# Substitutions in an antibody Fv against a phosphopantetheine binding protein

The target is a phosphopantetheine binding protein from Actinomycetes.

Target sequence: MWDEQFEELLRRYLPFLSPEDPIEGDTRLRDFGLDSLGMVELLAQLEAAYDVRFVDDALTLETFETPDVLWKTLQSFK

Starting Fv, numbered sequentially along each chain: VH: QVQLVQSGAEVKKPGASVKVSCKAFGYTFTTYTIHWVRQAPGQGLEWVGWIFPGYGIKRYAQKFQGRVTMTRDTSISTAYMELSRLRSDDTAVYYCARLEKGPHAALDSWGQGTMVTVSS VL: DIQMTQSPSSVSASVGDRVTIACQASQYIDDKLNWYQQRPGKAPQLLIYAADTLHSGVPSRFSGSGSGTDFTLTINSLQPEDFATYYCQQGYNDIATFGGGTKLEIK

All structures and binding outcomes here are computational predictions, not measurements.

Round 1. Heavy-chain G56K + K101F alters a CDR-H2 glycine that grazes target D57 and L59, and a CDR-H3 lysine with no consistent target contact. Due to this pair, the predicted interaction is severely undermined, and the starting design remains the parent. The variant has no reliably modelled binding mode, and the effects of the two substitutions cannot be separated.

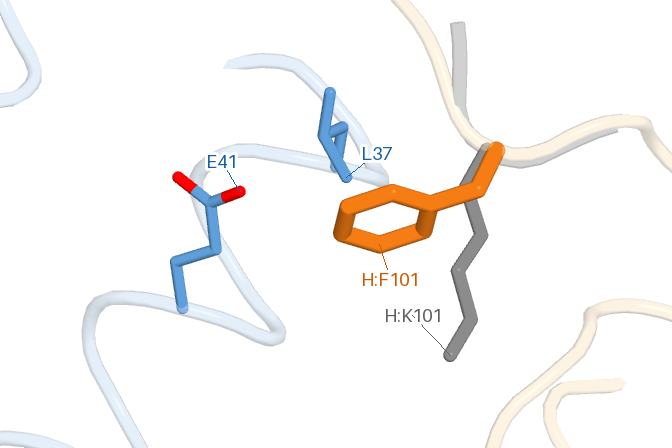
Heavy-chain K101F is shown with target L37 and E41, with the old side chain gray, the new one orange and target residues blue. In every panel, a dashed line is a polar contact in that particular model; the description keeps to bonds found in a majority of the models.

Round 2. Heavy-chain I57L changes a CDR-H2 isoleucine that rests against target L59, L61 and F64. Introducing it is expected to raise binding, and the variant becomes the parent. The leucine still meets target L59 and F64 but exchanges L61 for T60. Since the two side chains match in size and are both hydrophobic, the gain probably reflects shape, with leucine branching farther from the backbone.

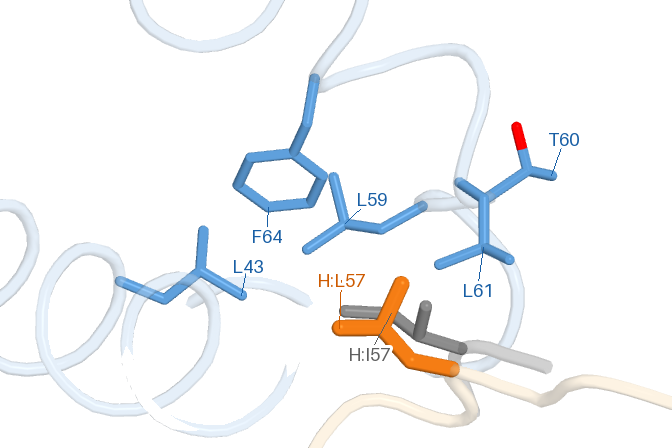
Heavy-chain I57L is shown with target L43, L59, T60, L61 and F64.

Round 3. Heavy-chain G56E + light-chain D94Q replaces the glycine beside target D57 and L59, and a CDR-L3 aspartate that contacts the like-charged target D35 and hydrogen-bonds to the side chain and backbone of target S36. In comparison to the parent, this binder shows a large loss of predicted affinity and is dropped. No dependable complex emerges. Added negative charge near target D57 and disrupted bonds to target S36 are both plausible causes.

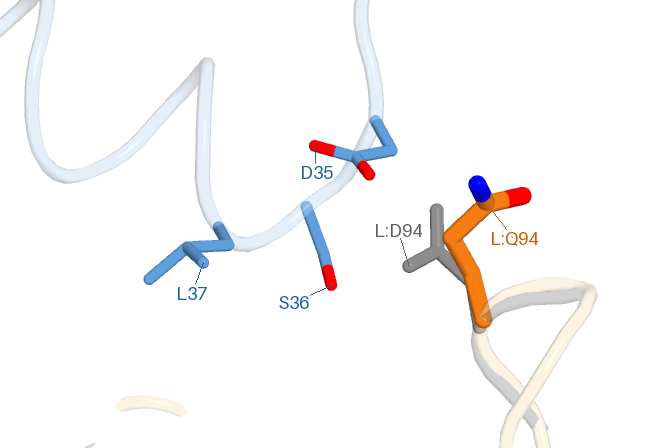
Light-chain D94Q is overlaid on the parent's pose, with target D35, S36 and L37.

Round 4. Heavy-chain G56L puts a bulky side chain on the glycine that brushes target D57 and L59. The prediction is that binding is down, so the parent is kept. The leucine contacts target D56 and heavy-chain Y55 reaches target V40, but the salt bridge from heavy-chain framework residue R72 to target D57 is lost. The added packing apparently does not make up for that ion pair.

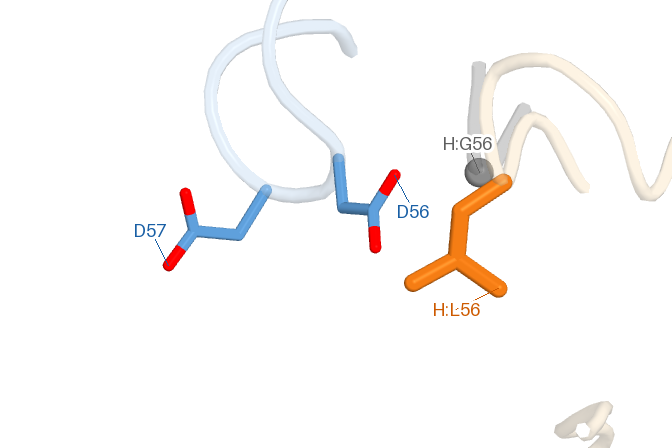
Heavy-chain G56L is shown with target D56 and D57.

Round 5. Heavy-chain G56S places a small polar residue at the same site, next to target D57 and L59. Its computed affinity, set against the parent, comes out behind, and glycine stays. The serine makes no lasting contact, and heavy-chain R72 again loses its salt bridge to target D57. Because serine and leucine share this effect, even a small side chain may hinder the close approach of the target loop.

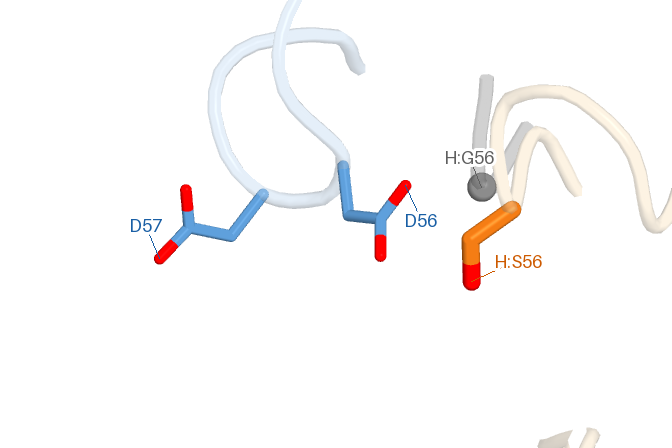
Heavy-chain G56S is shown with target D56 and D57.

Round 6. Heavy-chain Y55I + G102V alters CDR-H2 and CDR-H3. The tyrosine lies against target L43, E47 and F54 and hydrogen-bonds to E47 and the A44 backbone, while the glycine only skims target L37. Once both substitutions are made, the modelled interaction is greatly weakened, and neither is kept. The Fv cannot be placed with confidence. Removal of the tyrosine's ring and hydroxyl is a likely cause, although the valine may contribute.

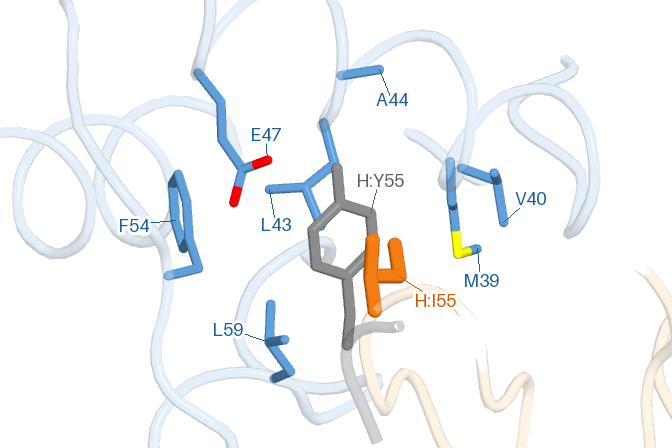
Heavy-chain Y55I is shown with target M39, V40, L43, A44, E47, F54 and L59.

Round 7. Heavy-chain F52Y + E100Q changes a CDR-H2 phenylalanine that touches target V40 and a CDR-H3 glutamate without a stable contact. Due to this pair, the predicted interaction is reinforced, and both substitutions pass into the parent. Heavy-chain Y52 stays on target V40, now joined by heavy-chain Y55, while the glutamine remains unengaged. Better seating of the rings, or less negative charge facing an acidic target, could explain the gain, but neither substitution can be credited alone.

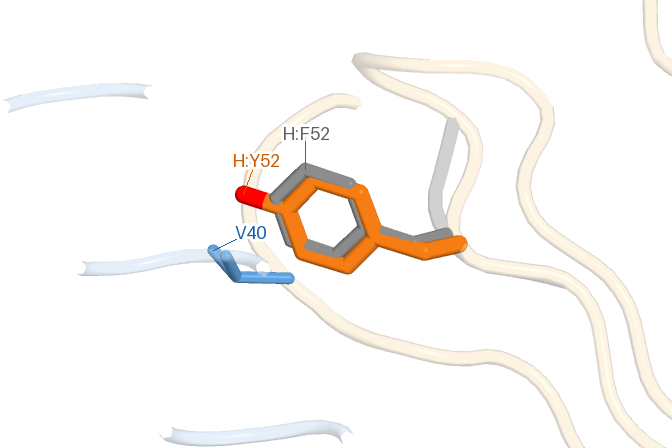
Heavy-chain F52Y is shown with target V40.

Round 8. Heavy-chain L57M replaces the leucine that sits against target L59, T60 and F64. Introducing methionine is predicted to lower binding sharply, so leucine is retained. The modelled complex is too uncertain to assign contacts. Hydrophobicity alone seems insufficient here, and a longer, more flexible side chain may fit this patch poorly.

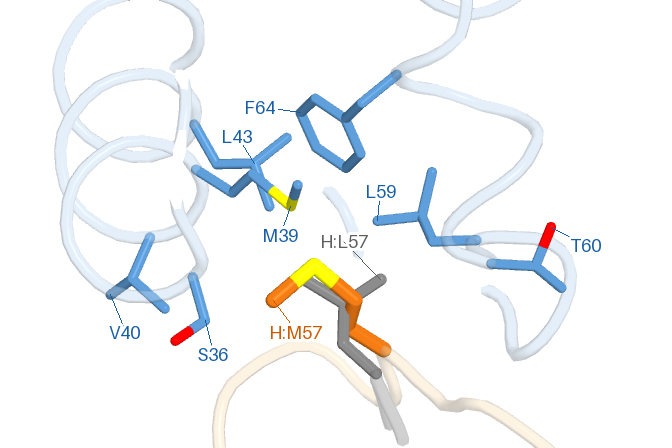
Heavy-chain L57M is shown with target S36, M39, V40, L43, L59, T60 and F64.

Round 9. Heavy-chain Y55V + P103I removes the tyrosine that contacts target V40, L43, E47 and F54, along with a CDR-H3 proline that has no regular target partner. In comparison to the parent, the variant shows a steep loss of computed affinity and is set aside. It adopts no well-defined position on the target. Lost tyrosine contacts, a change in CDR-H3 shape, or both may be responsible.

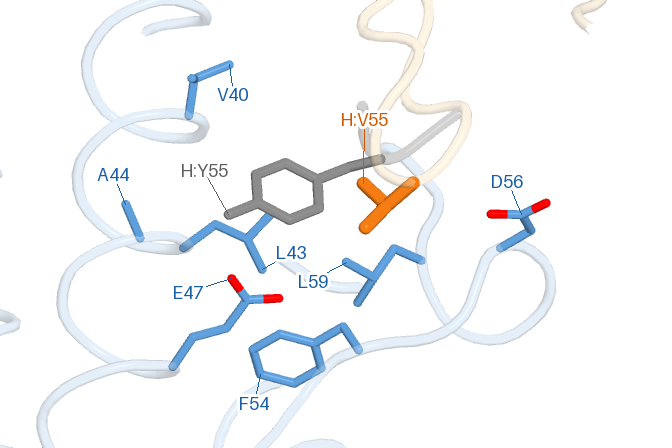
Heavy-chain Y55V is shown with target V40, L43, A44, E47, F54, D56 and L59.

Round 10. Heavy-chain Y55L changes only the tyrosine, which hydrogen-bonds to target E47 and also touches V40, L43 and F54. The prediction is that binding is far down, and the parent stands. No trustworthy binding geometry is found. Leucine offers hydrophobic bulk but neither a flat ring nor a hydroxyl, which suggests that the site depends on one or both.

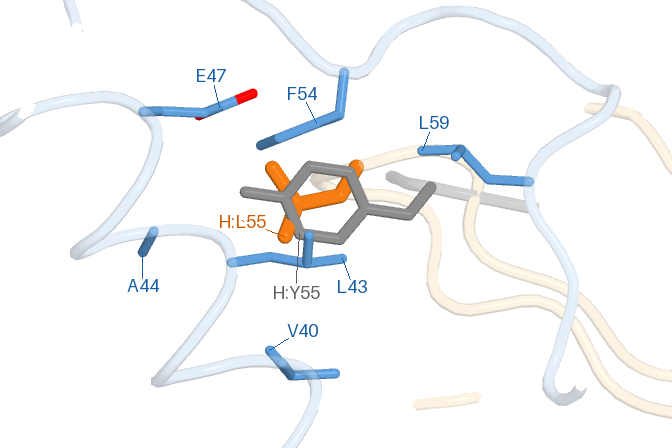
Heavy-chain Y55L is shown with target V40, L43, A44, E47, F54 and L59.

Round 11. Heavy-chain Y55V, now alone, shortens the residue spanning target V40, L43, E47 and F54. Its predicted affinity comes out far behind that of the parent, and tyrosine is kept. The complex is again unresolved, so this substitution is enough to produce a loss like that of round 9. Valine is probably too short to cover the patch, and its side chain cannot hydrogen-bond to target E47.

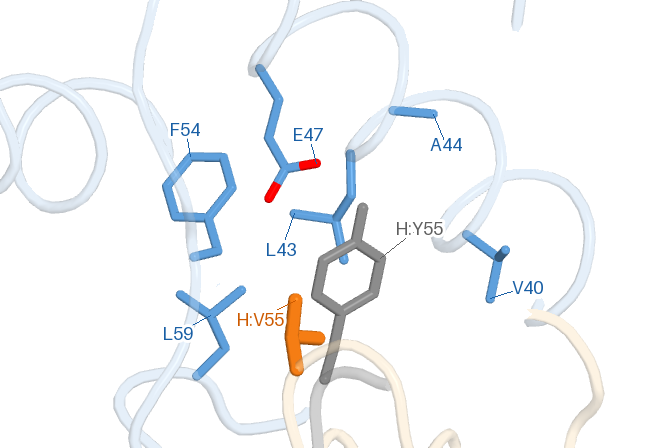
Heavy-chain Y55V is shown with target V40, L43, A44, E47, F54 and L59.

Round 12. Heavy-chain W50F + Y52I shrinks two CDR-H2 aromatics that lean on target S36 and V40, respectively. Once these changes are made, the predicted interaction is strongly undermined, and the parent is unchanged. The phenylalanine still meets target S36, the isoleucine touches target S36 and V40, and heavy-chain R72 gains a salt bridge to target D56. These contacts do not explain the loss, although reduced aromatic surface is one possibility.

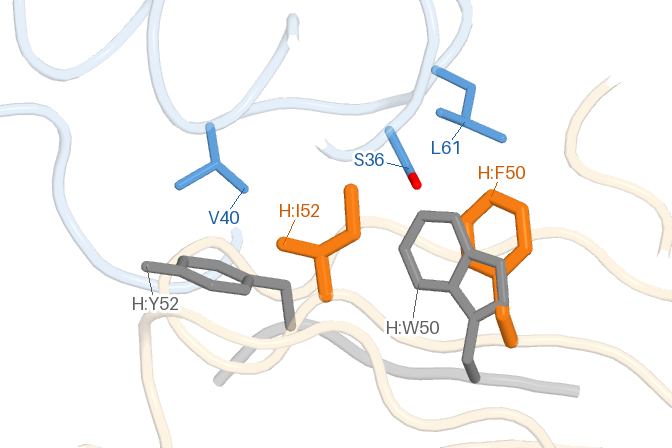
Heavy-chain W50F + Y52I is shown with target S36, V40 and L61.

Round 13. Heavy-chain L57I restores the starting residue in place of the leucine on target L59, T60 and F64. Introducing it is expected to lower binding greatly, so leucine stays. In this background the isoleucine reaches only target F64, and heavy-chain Y55 loses touch with target V40. The direction agrees with round 2, and branching close to the backbone may also disturb the seating of the nearby tyrosine.

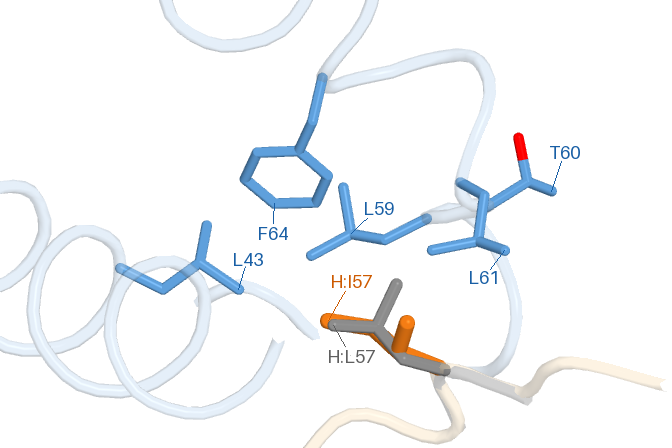
Heavy-chain L57I is shown with target L43, L59, T60, L61 and F64.

Round 14. Light-chain D94M replaces the aspartate that lies near target D35 and hydrogen-bonds to target S36. In comparison to the parent, this binder shows a major loss of modelled affinity and is not carried forward. No reliable docking arrangement results. Any relief of repulsion from target D35 seems to be outweighed by the loss of the aspartate's hydrogen bonds.

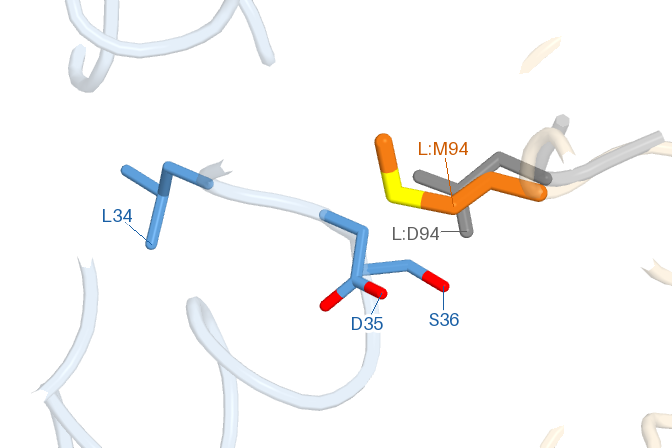
Light-chain D94M is overlaid on the parent's pose, with target L34, D35 and S36.

Round 15. Light-chain D94N exchanges the same aspartate, beside target D35 and S36, for a neutral amide of similar size. The prediction is that binding is sharply down, and aspartate remains. The placement of the Fv is uncertain, even though asparagine can form hydrogen bonds. A carboxylate may be the better acceptor for both the hydroxyl and the backbone NH of target S36, near the start of a helix.

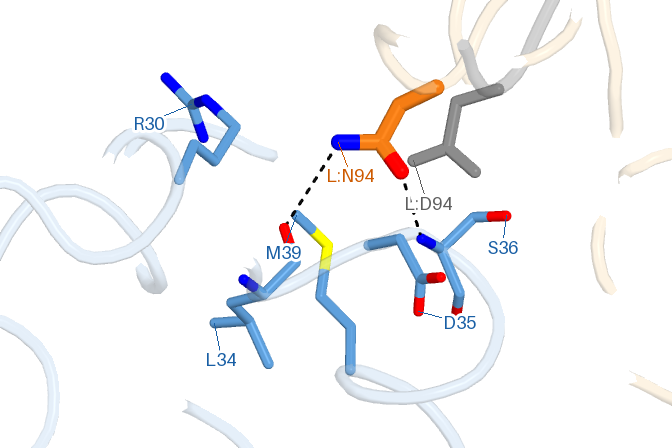
Light-chain D94N is shown with target R30, L34, D35, S36 and M39.

Round 16. Heavy-chain Y55Q + R59I changes the tyrosine on target V40, L43, E47 and F54, and a CDR-H2 arginine that lies against target L61. The computed affinity of this variant comes out far behind, leaving the parent in place. Its contacts cannot be assigned reliably. The result fits the other replacements of the tyrosine, but the arginine's share in it is unknown.

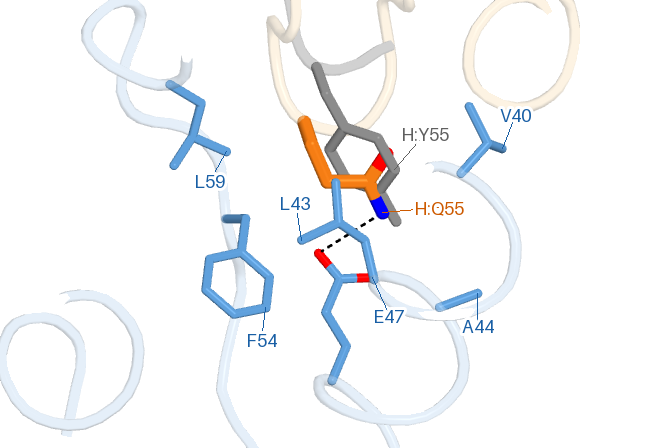
Heavy-chain Y55Q is shown with target V40, L43, A44, E47, F54 and L59.

Round 17. Heavy-chain T33F enlarges a CDR-H1 threonine that makes no persistent contact with the target. Once it is made, the predicted interaction is greatly strengthened, and the variant becomes the parent. The phenylalanine packs against target S36 and V40, which heavy-chain W50 and Y52 already touch. Its ring probably fills space that threonine leaves open, extending the aromatic cover of this helix.

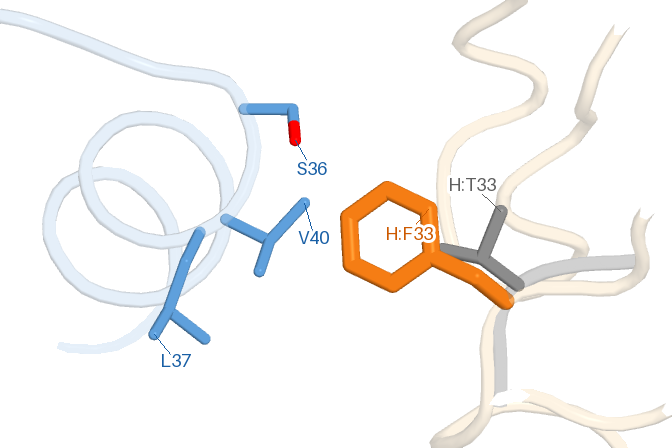
Heavy-chain T33F is shown with target S36, L37 and V40.

The best design overall carries heavy-chain T33F + F52Y + I57L + E100Q, with the light chain unchanged. It is predicted to bind far better than the starting Fv, and its interface is modelled with confidence.

Final sequences: VH: QVQLVQSGAEVKKPGASVKVSCKAFGYTFTTYFIHWVRQAPGQGLEWVGWIYPGYGLKRYAQKFQGRVTMTRDTSISTAYMELSRLRSDDTAVYYCARLQKGPHAALDSWGQGTMVTVSS VL: DIQMTQSPSSVSASVGDRVTIACQASQYIDDKLNWYQQRPGKAPQLLIYAADTLHSGVPSRFSGSGSGTDFTLTINSLQPEDFATYYCQQGYNDIATFGGGTKLEIK

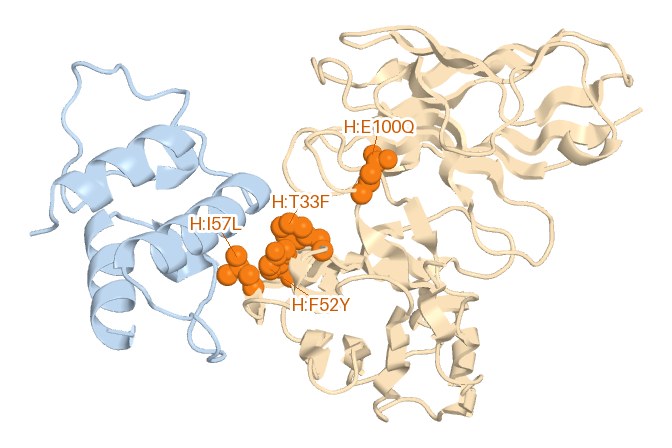
The final complex is shown with the target pale blue, the binder pale orange and the side chains that differ from the start as orange spheres.

Against this target, the predictions favor aromatic side chains along the helix that runs from S36 to E47. Heavy-chain F33, W50 and Y52 cover target S36 and V40, although only the benefit of F33 is isolated by a single substitution. Heavy-chain position 55 is best left as tyrosine, which in the final model packs against target V40, L43, E47, F54 and L59 and hydrogen-bonds to E47 and the A44 backbone.

Along the target's D57 to F64 stretch, the predictions favor leucine at heavy-chain 57 and glycine at heavy-chain 56, the latter apparently allowing heavy-chain R72 to pair with target D57. Heavy-chain R59 contacts target L61, but its own contribution is untested, as is that of heavy-chain Q100. Aspartate is preferred at light-chain 94, probably for its hydrogen bonds to target S36, despite the nearby target D35.

The changes predicted to cost binding, and so to be avoided, are aliphatic residues at heavy-chain 55, added side chains at heavy-chain 56, isoleucine or methionine at heavy-chain 57, joint shrinking of heavy-chain 50 and 52, and neutral replacements for light-chain D94.